Biochemist: A binder for this site has to cover exposed methionines and other oily side chains while accommodating the charged groups around them, which are costly to pull away from water. The target is a transcriptional repressor from Caldilineae, possibly a single domain of it, and the binder is a helical miniprotein of 67 residues.

The target sequence is: MSHDTFDYVSRIREQGYRMTMQRQVVLDAVCEAGGHTTIDAISRRVRSRMPHINRSTIYRTLEFLQAVNLVVSAHIAGRTMYEIAHPCSRHHHLICRGCGAEMELAHEVLAPVFEEITERTGFIVQVEHLVLEGLCPNCLGPEAERVEAGKGGV

The starting binder is: GLSAEEKTRAYAEYLLRKLAERMREIERRIRRAAERGGPAGERYIRYLTRRLEAARDKYQEVLRELQ

Predicted complex (target, then binder):
């Protein structure tokens, strides 16, 4: 699972709330979906772990999680869909200076770098989008194979 | 199959393991920040300490539910 939902515990405490097991199991269920999910799918995941929690309780818990900005919802194809609200669950971009190709880079690839920056500087890094420029494999492939001195040419 | 109470107990035990792993990671980060020192390090240590306290409190809450 690429999410660690325990990062939200301190954030919720600062707002005066507790992250109860009920709230945690619902949050885990949304996170484990890996994208948009329905209340039916959330309910199945929740009940596989805490079977006593009924559907109306799950719905009210989702409302709480939305109110504290841990979950978002959208209407998709006439249904309410839920997803983790993830301020750092952003995508970043690679742009090739050679041909202009763009590629999406998942935030998780860069997360260790942001953590090291925080360790070194004390800044709590808040980033939604970064654009990194370089050369794509198409612009490197033949040249990389020919980058022997004297024969690579360019 | 597992009963409803056995499933809930298994999930609580899962949470305890994840919280323990998280607390150890936060403690490692605190040690690294202390080695670097300085005003930035002190601010980061205060931030990490609040997160550690929250994780410890959550750990105890989950543990009490296993009674």
């Amino acid at each position: 699972m690429s999410h660690d939902t325990f990062d939200y515990v301190s954030r919720i405490r600062e707002q005066g709330y507790r992250m109860t097991m009920q709230r945690q199991v619902v949050l885990d269920a949304v996170c484990e979906a890996g994208g948009h999910t329905t209340i039916d799918a959330i309910s199945r995941r929740v009940r596989s772990r805490m079977p006593h929690i009924n559907r109306s309780t799950i719905y009210r818990t989702l409302e709480f999680l939305q109110a504290v900005n841990l979950v978002v919802s959208a209407h998709i194809a006439g249904r309410t869909m839920y997803e983790i609200a993830h301020p750092c669950s952003r995508h970043h971009h690679l742009i090739c200076r050679g041909c202009g190709a763009e590629m999406e880079l998942a935030h998780e690839v860069l997360a260790p770098v942001f953590e090291e920056i925080t360790e070194r500087t004390g800044f709590i890094v808040q980033v939604e989008h970064l654009v990194l420029e370089g050369l794509c494999p198409n612009c490197l492939g033949p040249e990389a194979e020919r980058v022997e001195a004297g024969k690579g040419g360019v | 199959g597992l009963s409803a109470e056995e499933k809930t107990r298994a999930y609580a035990e899962y949470l305890l393991r994840k919280l323990a792993e998280r607390m150890r990671e936060i403690e490692r980060r605190i040690r690294r920040a202390a080695e670097r020192g300085g005003p930035a390090g002190e601010r980061y240590i205060r931030y990490l300490t609040r997160r550690l306290e929250a994780a410890r409190d959550k750990y105890q809450e989950v543990l009490r539910e296993l009674q």

Structural biologist: All the structures and binding effects here are computed, not measured. Each round is compared with the reference, meaning the best design so far.

Biochemist: We begin with A4L. Binder A4, early in helix 1, rests against target P51. If the reference acquires leucine there, which way does binding move?

Structural biologist: Sharply downward, the prediction says. No reliable bound arrangement emerges, so there are no new contacts to inspect. Perhaps the space beside the proline admits a methyl group but not a long, branched side chain.

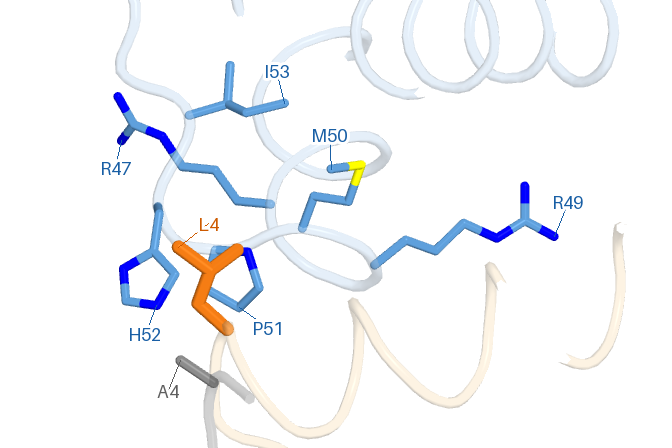
A4L overlaid on the reference pose near target M50, P51 and H52, with the old side chain gray, the new one orange and target residues blue. Throughout, dashed lines are the polar contacts of just the one model drawn; the discussion ignores those that don't recur across predictions.

Biochemist: Further along helix 1, binder A12 touches target M21. Is A12S an upgrade?

Structural biologist: No, a large predicted downgrade, and the binder cannot be placed with confidence. Serine may push a hydroxyl against the methionine, where it would lose water without finding a good hydrogen-bond partner.

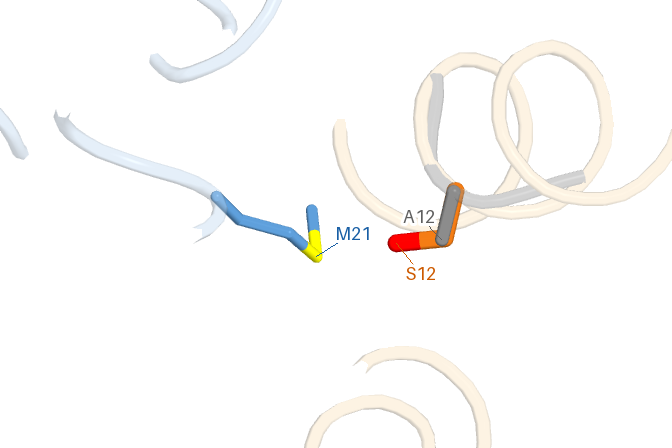
A12S overlaid on the reference pose beside target M21.

Biochemist: Binder R22, also in helix 1, forms salt bridges with target D4 and D7. Does the R22W variant bind more tightly than the reference?

Structural biologist: No, it is expected to bind far less tightly, and its position on the target is uncertain. A bulky, rigid indole probably fits poorly along this acidic stretch. This round cannot separate added bulk from lost charge.

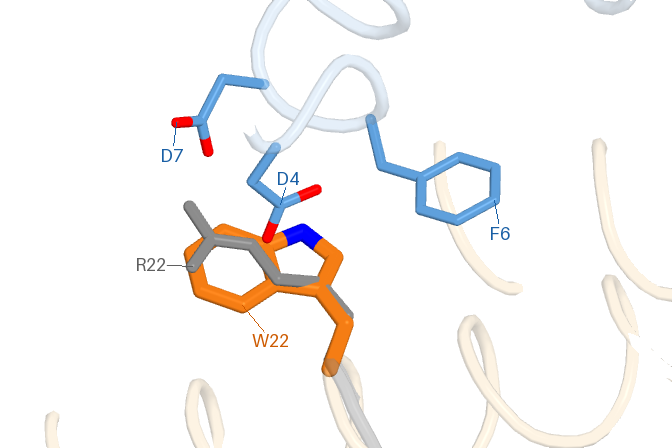
R22W overlaid on the reference pose near target D4, F6 and D7.

Biochemist: Next come L19F, A40V and Y44L together. Binder L19 in helix 1 meets target F6. In helix 2, A40 grazes target T121 and G122, while Y44 lies against target T118 and E119. Does this variant bind less well?

Structural biologist: Yes, much less well by prediction, with no convincing complex. The larger residues at 19 and 40 might crowd their neighbours, but no single substitution can be blamed.

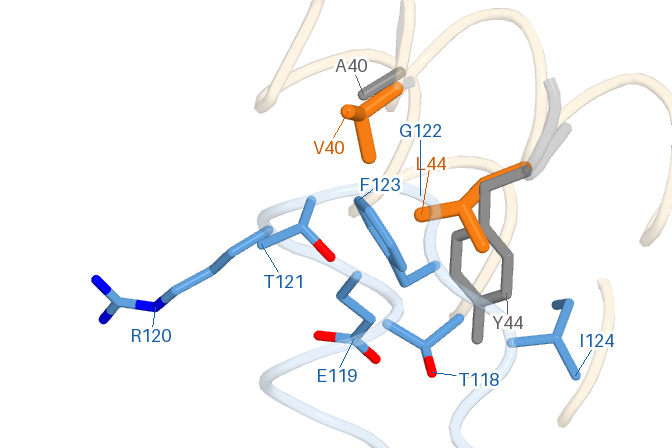
Y44L and A40V overlaid on the reference pose along target T118 to I124.

Biochemist: Binder E61 in helix 2 has a salt bridge to target R18. With E61D, would you call the result a stronger or weaker binder?

Structural biologist: Stronger, as modelled, so E61D enters the reference. Aspartate pairs with both target R13 and R18, and the shorter side chain plausibly holds its charge better between them. Binder E65 also gains contact with target T20 and a hydrogen bond to the backbone of target M21, although binder R64 now sits near the like charge of target R18.

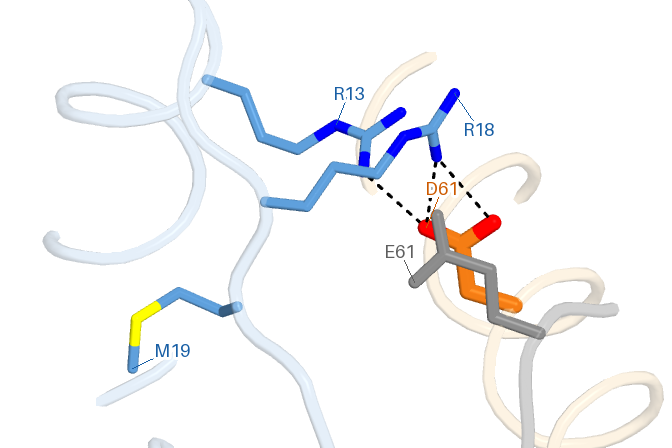
E61D with target R13, R18 and M19.

Biochemist: Binder Y44 now touches target T118, E119 and I124. Can you describe the binding consequence of Y44G?

Structural biologist: None, or close to it, in the prediction. Glycine makes no lasting target contact, while binder R36 picks up target R120 and binder D61 loses its bridge to target R18. The tyrosine ring seems dispensable, but without a gain the reference keeps it.

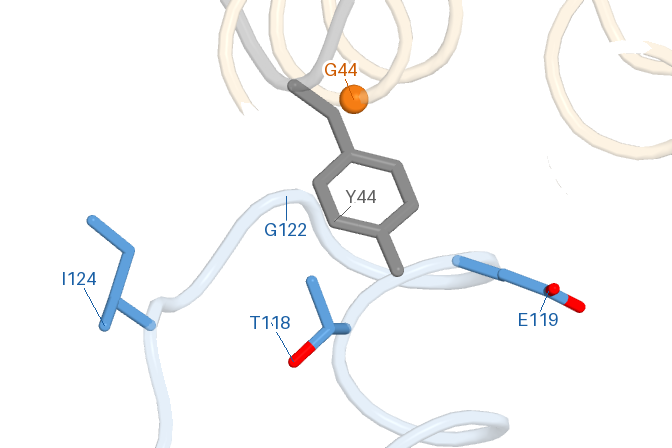
Y44G with target T118, E119 and I124.

Biochemist: Binder K58 in helix 2 hydrogen-bonds to target Q24 and the backbone of target M19. Suppose the reference acquires K58F. Where does binding go?

Structural biologist: Upward, by a large predicted margin, and K58F is carried forward. The ring nestles among target V9, M19, T20, M21 and Q24. That patch is largely nonpolar, so covering it with phenylalanine probably pays better than partly burying a charged lysine for its hydrogen bonds.

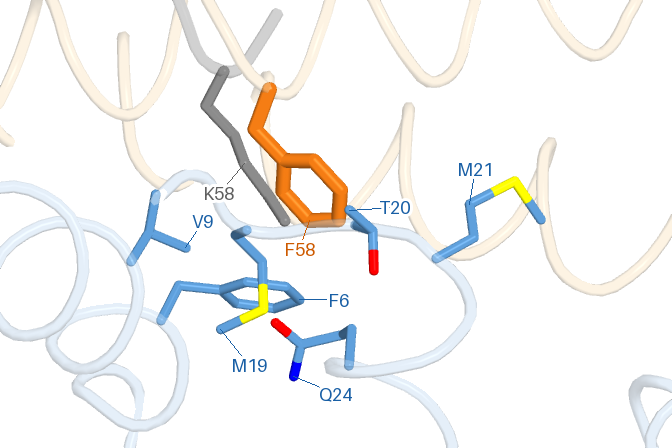
K58F among target F6, V9, M19, T20, M21 and Q24.

Biochemist: Now take R22Q, R36D and F58L. Binder R22 only skims target D4, F6 and D7 at this point, R36 in helix 1 bridges to target E116 and E119, and F58 occupies the patch you just described. Is the combination an upgrade?

Structural biologist: No, a computed downgrade. Q22 touches target F6, D36 has no stable partner, and L58 retains the patch apart from target M21. Either the charge reversal near the target's glutamates or the loss of the ring could be responsible.

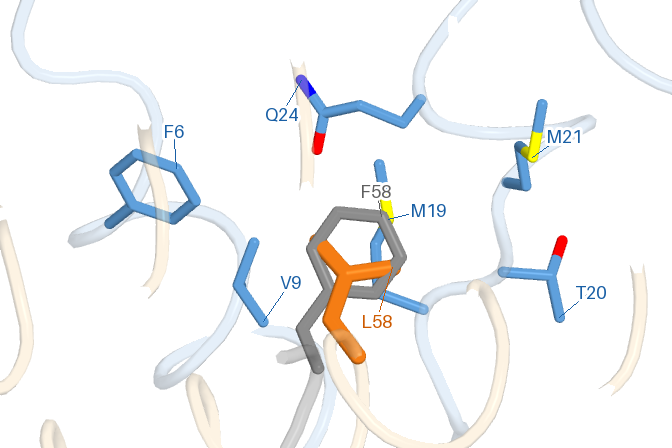
F58L with target V9, M19, T20, M21 and Q24.

Biochemist: What about A4Y, R29N and Y44N? Binder A4 sits against target P51 and H52, R29 in helix 1 pairs with target E115, and Y44 touches target T118. Is binding tighter than in the reference?

Structural biologist: No, it is predicted to be far looser. The binder shifts, leaving Y4 just brushing target M21, N29 just brushing target R90, and N44 without a consistent contact. Binder T8 also leaves target M50. Crowding at position 4 would agree with A4L, though the other substitutions may contribute.

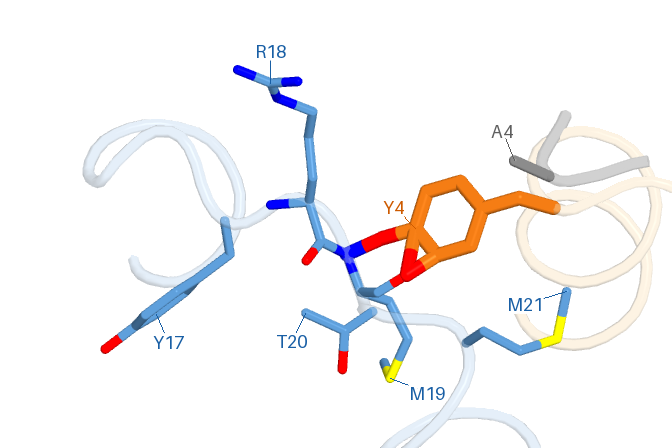
A4Y near target R18, M19, T20 and M21, with the reference binder overlaid on the variant's pose.

Biochemist: Another round combines A12G, R51Q and D57E. Binder A12 touches target M21. In helix 2, R51 bridges to target D7 and leans on target S10, while D57 pairs with target R13. Does this variant bind less well?

Structural biologist: No, it is predicted to bind better, and all three join the reference. G12 hardly reaches target M21, which binder L15 now contacts. Q51 hydrogen-bonds to target S10, and E57 preserves the bridge to target R13. Binder R22 also gains a hydrogen bond to the backbone of target T5. Glycine may leave room where serine intrudes, but the credit belongs to the set.

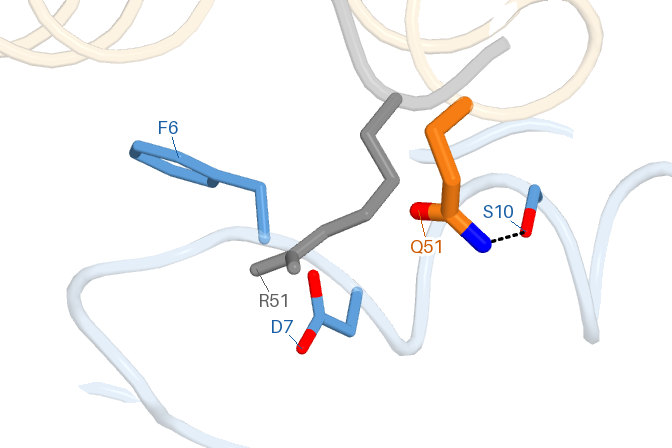
R51Q with target F6, D7 and S10.

Biochemist: Consider L15N, L19I and R50Y. In helix 1, binder L15 lies against target M21 and Q24, and L19 against target F6. In helix 2, R50 pairs with target E14. Would you call the result stronger or weaker?

Structural biologist: Much weaker in the prediction, with no dependable placement. Asparagine puts a polar group at an oily contact, isoleucine branches close to the helix backbone, and tyrosine cannot form the salt bridge. Any of these might matter.

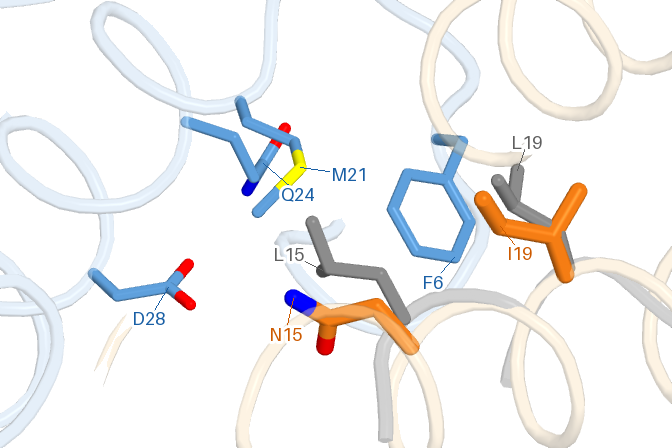
L15N and L19I overlaid on the reference pose near target F6, M21, Q24 and D28.

Biochemist: Binder F58 currently contacts target F6, V9, M19, T20 and Q24. What does F58T do to binding?

Structural biologist: Decline, as computed. Threonine makes a hydrogen bond to target R13 but gives up the ring's packing. It is probably too short and polar to cover that patch.

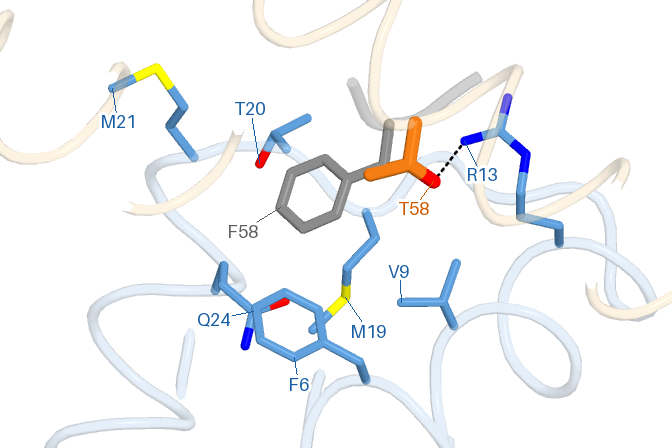
F58T with target F6, V9, R13, M19 and Q24.

Biochemist: Binder Y11 in helix 1 lies against target V25, R49 and M50, and hydrogen-bonds to target D28 and the backbone of target V25. Which direction would Y11H take binding?

Structural biologist: Steeply downward, by prediction. Histidine retains those packing partners but makes neither hydrogen bond, and binder L15 loses contact with target Q24. The shorter ring likely cannot reach the groups that the tyrosine hydroxyl serves.

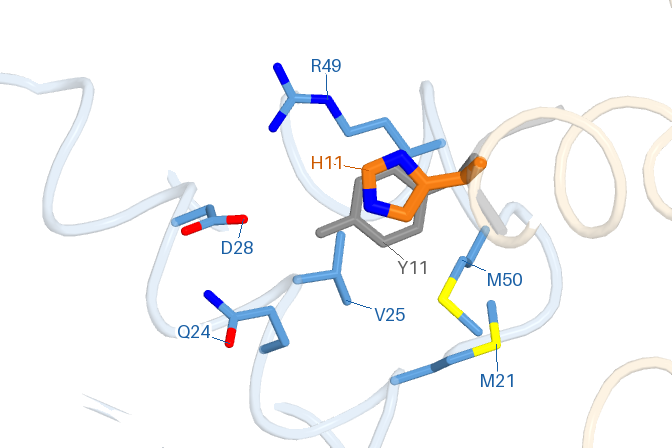
Y11H with target V25, D28, R49 and M50.

Biochemist: Binder R22 now touches target T5 and F6, hydrogen-bonds to the backbone of that threonine, and bridges to target D7. Is R22N an upgrade?

Structural biologist: No, more of a predicted sidegrade, so arginine stays. Asparagine keeps the packing and the backbone hydrogen bond without the salt bridge. The charge therefore looks optional, which suggests that tryptophan's trouble here is its size or shape.

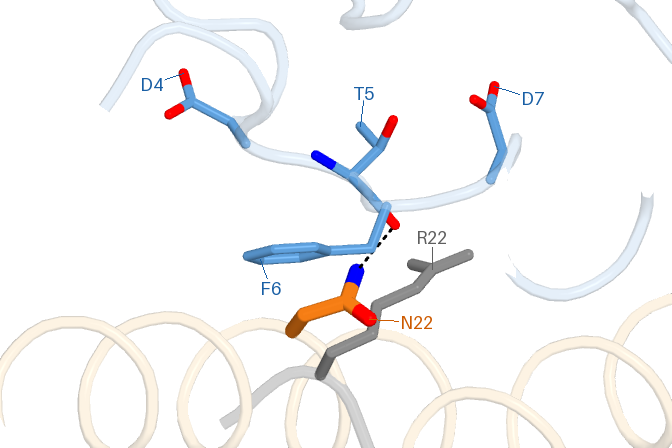
R22N with target D4, T5, F6 and D7.

Biochemist: Y14A, E25T and R36M all fall in helix 1. Binder Y14 grazes target D28, E25 sits near the like-charged target E115, and R36 rests on target E119 and hydrogen-bonds to its backbone. Does this variant bind more tightly?

Structural biologist: No, about as tightly, as modelled, and it is not adopted. None of the new side chains holds a target contact, though binder L15 gains one with target F6. These positions may matter little, or relief of the repulsion may offset the lost arginine contacts.

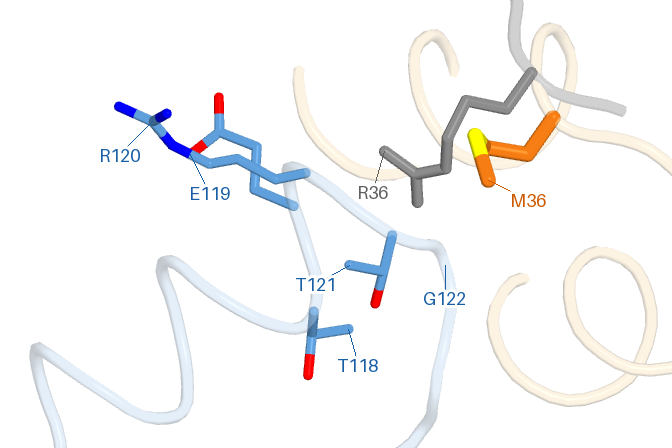
R36M beside target T118 to G122.

Biochemist: Y11M replaces the binder tyrosine that contacts target V25, D28, R49 and M50. Does that variant bind less well?

Structural biologist: Yes, it is expected to bind far less well, and no trustworthy complex emerges. Methionine is oily but has neither ring nor hydroxyl. Together with histidine, it suggests that packing alone is insufficient here.

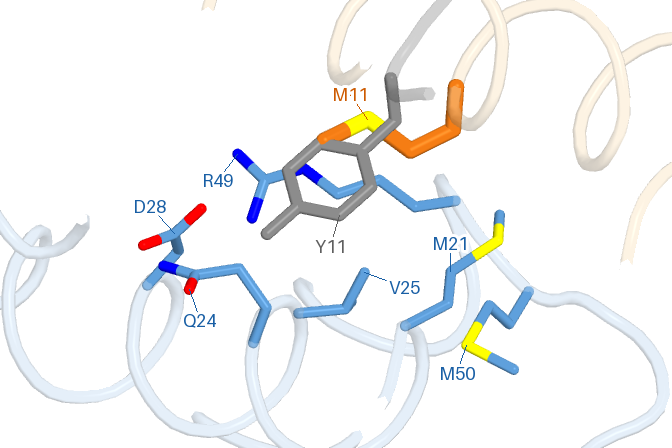
Y11M overlaid on the reference pose near target V25, D28, R49 and M50.

Biochemist: Take F58L by itself, replacing the ring that meets target F6, V9, M19, T20 and Q24. Is that a stronger or weaker binder?

Structural biologist: Weaker, according to the prediction. Leucine touches the same target residues, so its partners do not explain the drop. It may fill the space less fully than a flat ring, and elsewhere binder L15 loses target M21 and binder R22 loses target T5.

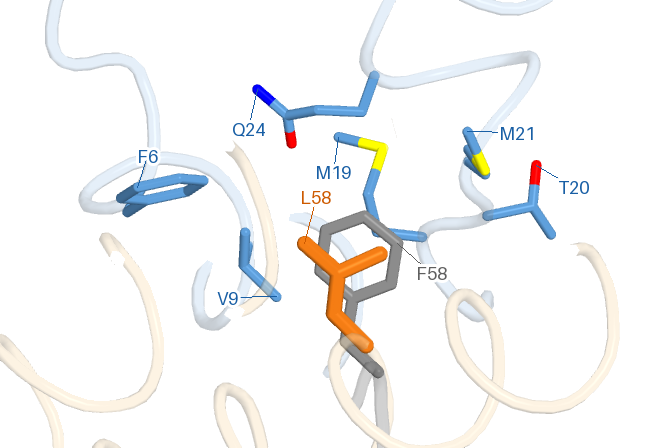
F58L among target F6, V9, M19, T20 and Q24.

Biochemist: Starting from the same phenylalanine on the same patch, what is your word for the effect of F58W?

Structural biologist: Negligible, as computed, so F58 stays. Tryptophan retains the ring's partners and adds target M21, while binder L15 loses that methionine. The patch appears to accept a larger aromatic group without rewarding it.

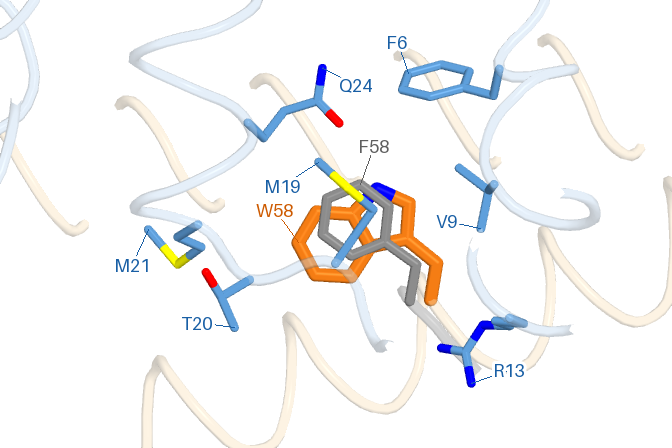
F58W with target F6, V9, R13, M19, M21 and Q24.

Biochemist: And if the reference acquires F58Y, adding a hydroxyl to the ring beside target M19 and Q24, which way does binding move?

Structural biologist: Probably nowhere; the prediction stays about flat. Tyrosine keeps the packing and adds a hydrogen bond to target Q24, which may only repay the cost of taking the hydroxyl out of water. The reference is unchanged.

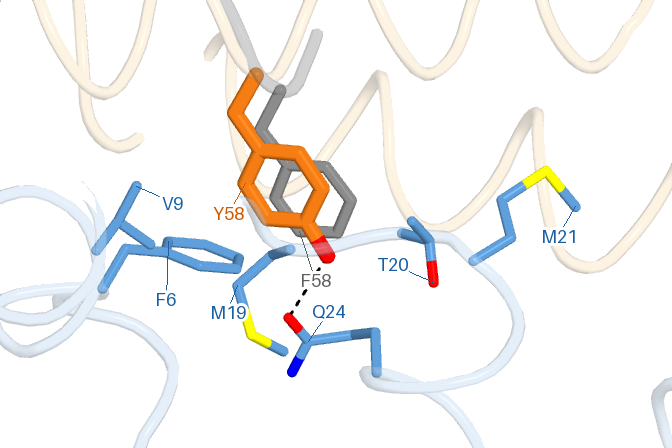
F58Y with target F6, V9, M19, T20 and Q24.

Biochemist: Which design comes out best overall?

Structural biologist: The one carrying A12G, R51Q, D57E, K58F and E61D. It is predicted to bind far better than the start, and its interface is modelled with confidence.

Its sequence is: GLSAEEKTRAYGEYLLRKLAERMREIERRIRRAAERGGPAGERYIRYLTRQLEAAREFYQDVLRELQ

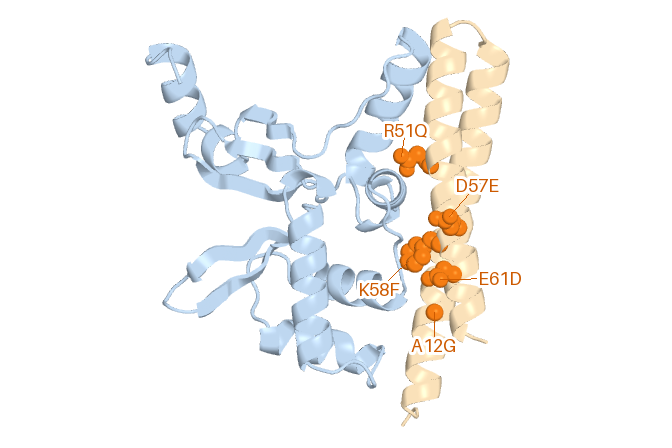
The whole final complex, with the target pale blue, the binder pale orange and side chains that differ from the start as orange spheres.

Biochemist: So what does this target want from a binder?

Structural biologist: The predictions favor an aromatic anchor on each contacting helix. Binder position 58 wants a ring over target F6, V9, M19, T20 and Q24: phenylalanine, tyrosine and tryptophan do about equally well, while leucine, threonine and lysine fall short. Binder position 11 favors tyrosine over histidine or methionine, apparently because it both packs and reaches target D28 and the backbone of target V25.

Around those anchors, the favored binder keeps positions 4 and 12 very small and holds leucines at 15 and 19 against target M21 and F6, although those leucines are only ever changed alongside other residues. It offers acids at 57 and 61 to target R13 and R18, with aspartate preferred at 61. Binder Y44 and the charge at 22 seem dispensable. The predictions argue against bulk at binder position 4, serine at 12, tryptophan at 22, and giving up either aromatic anchor.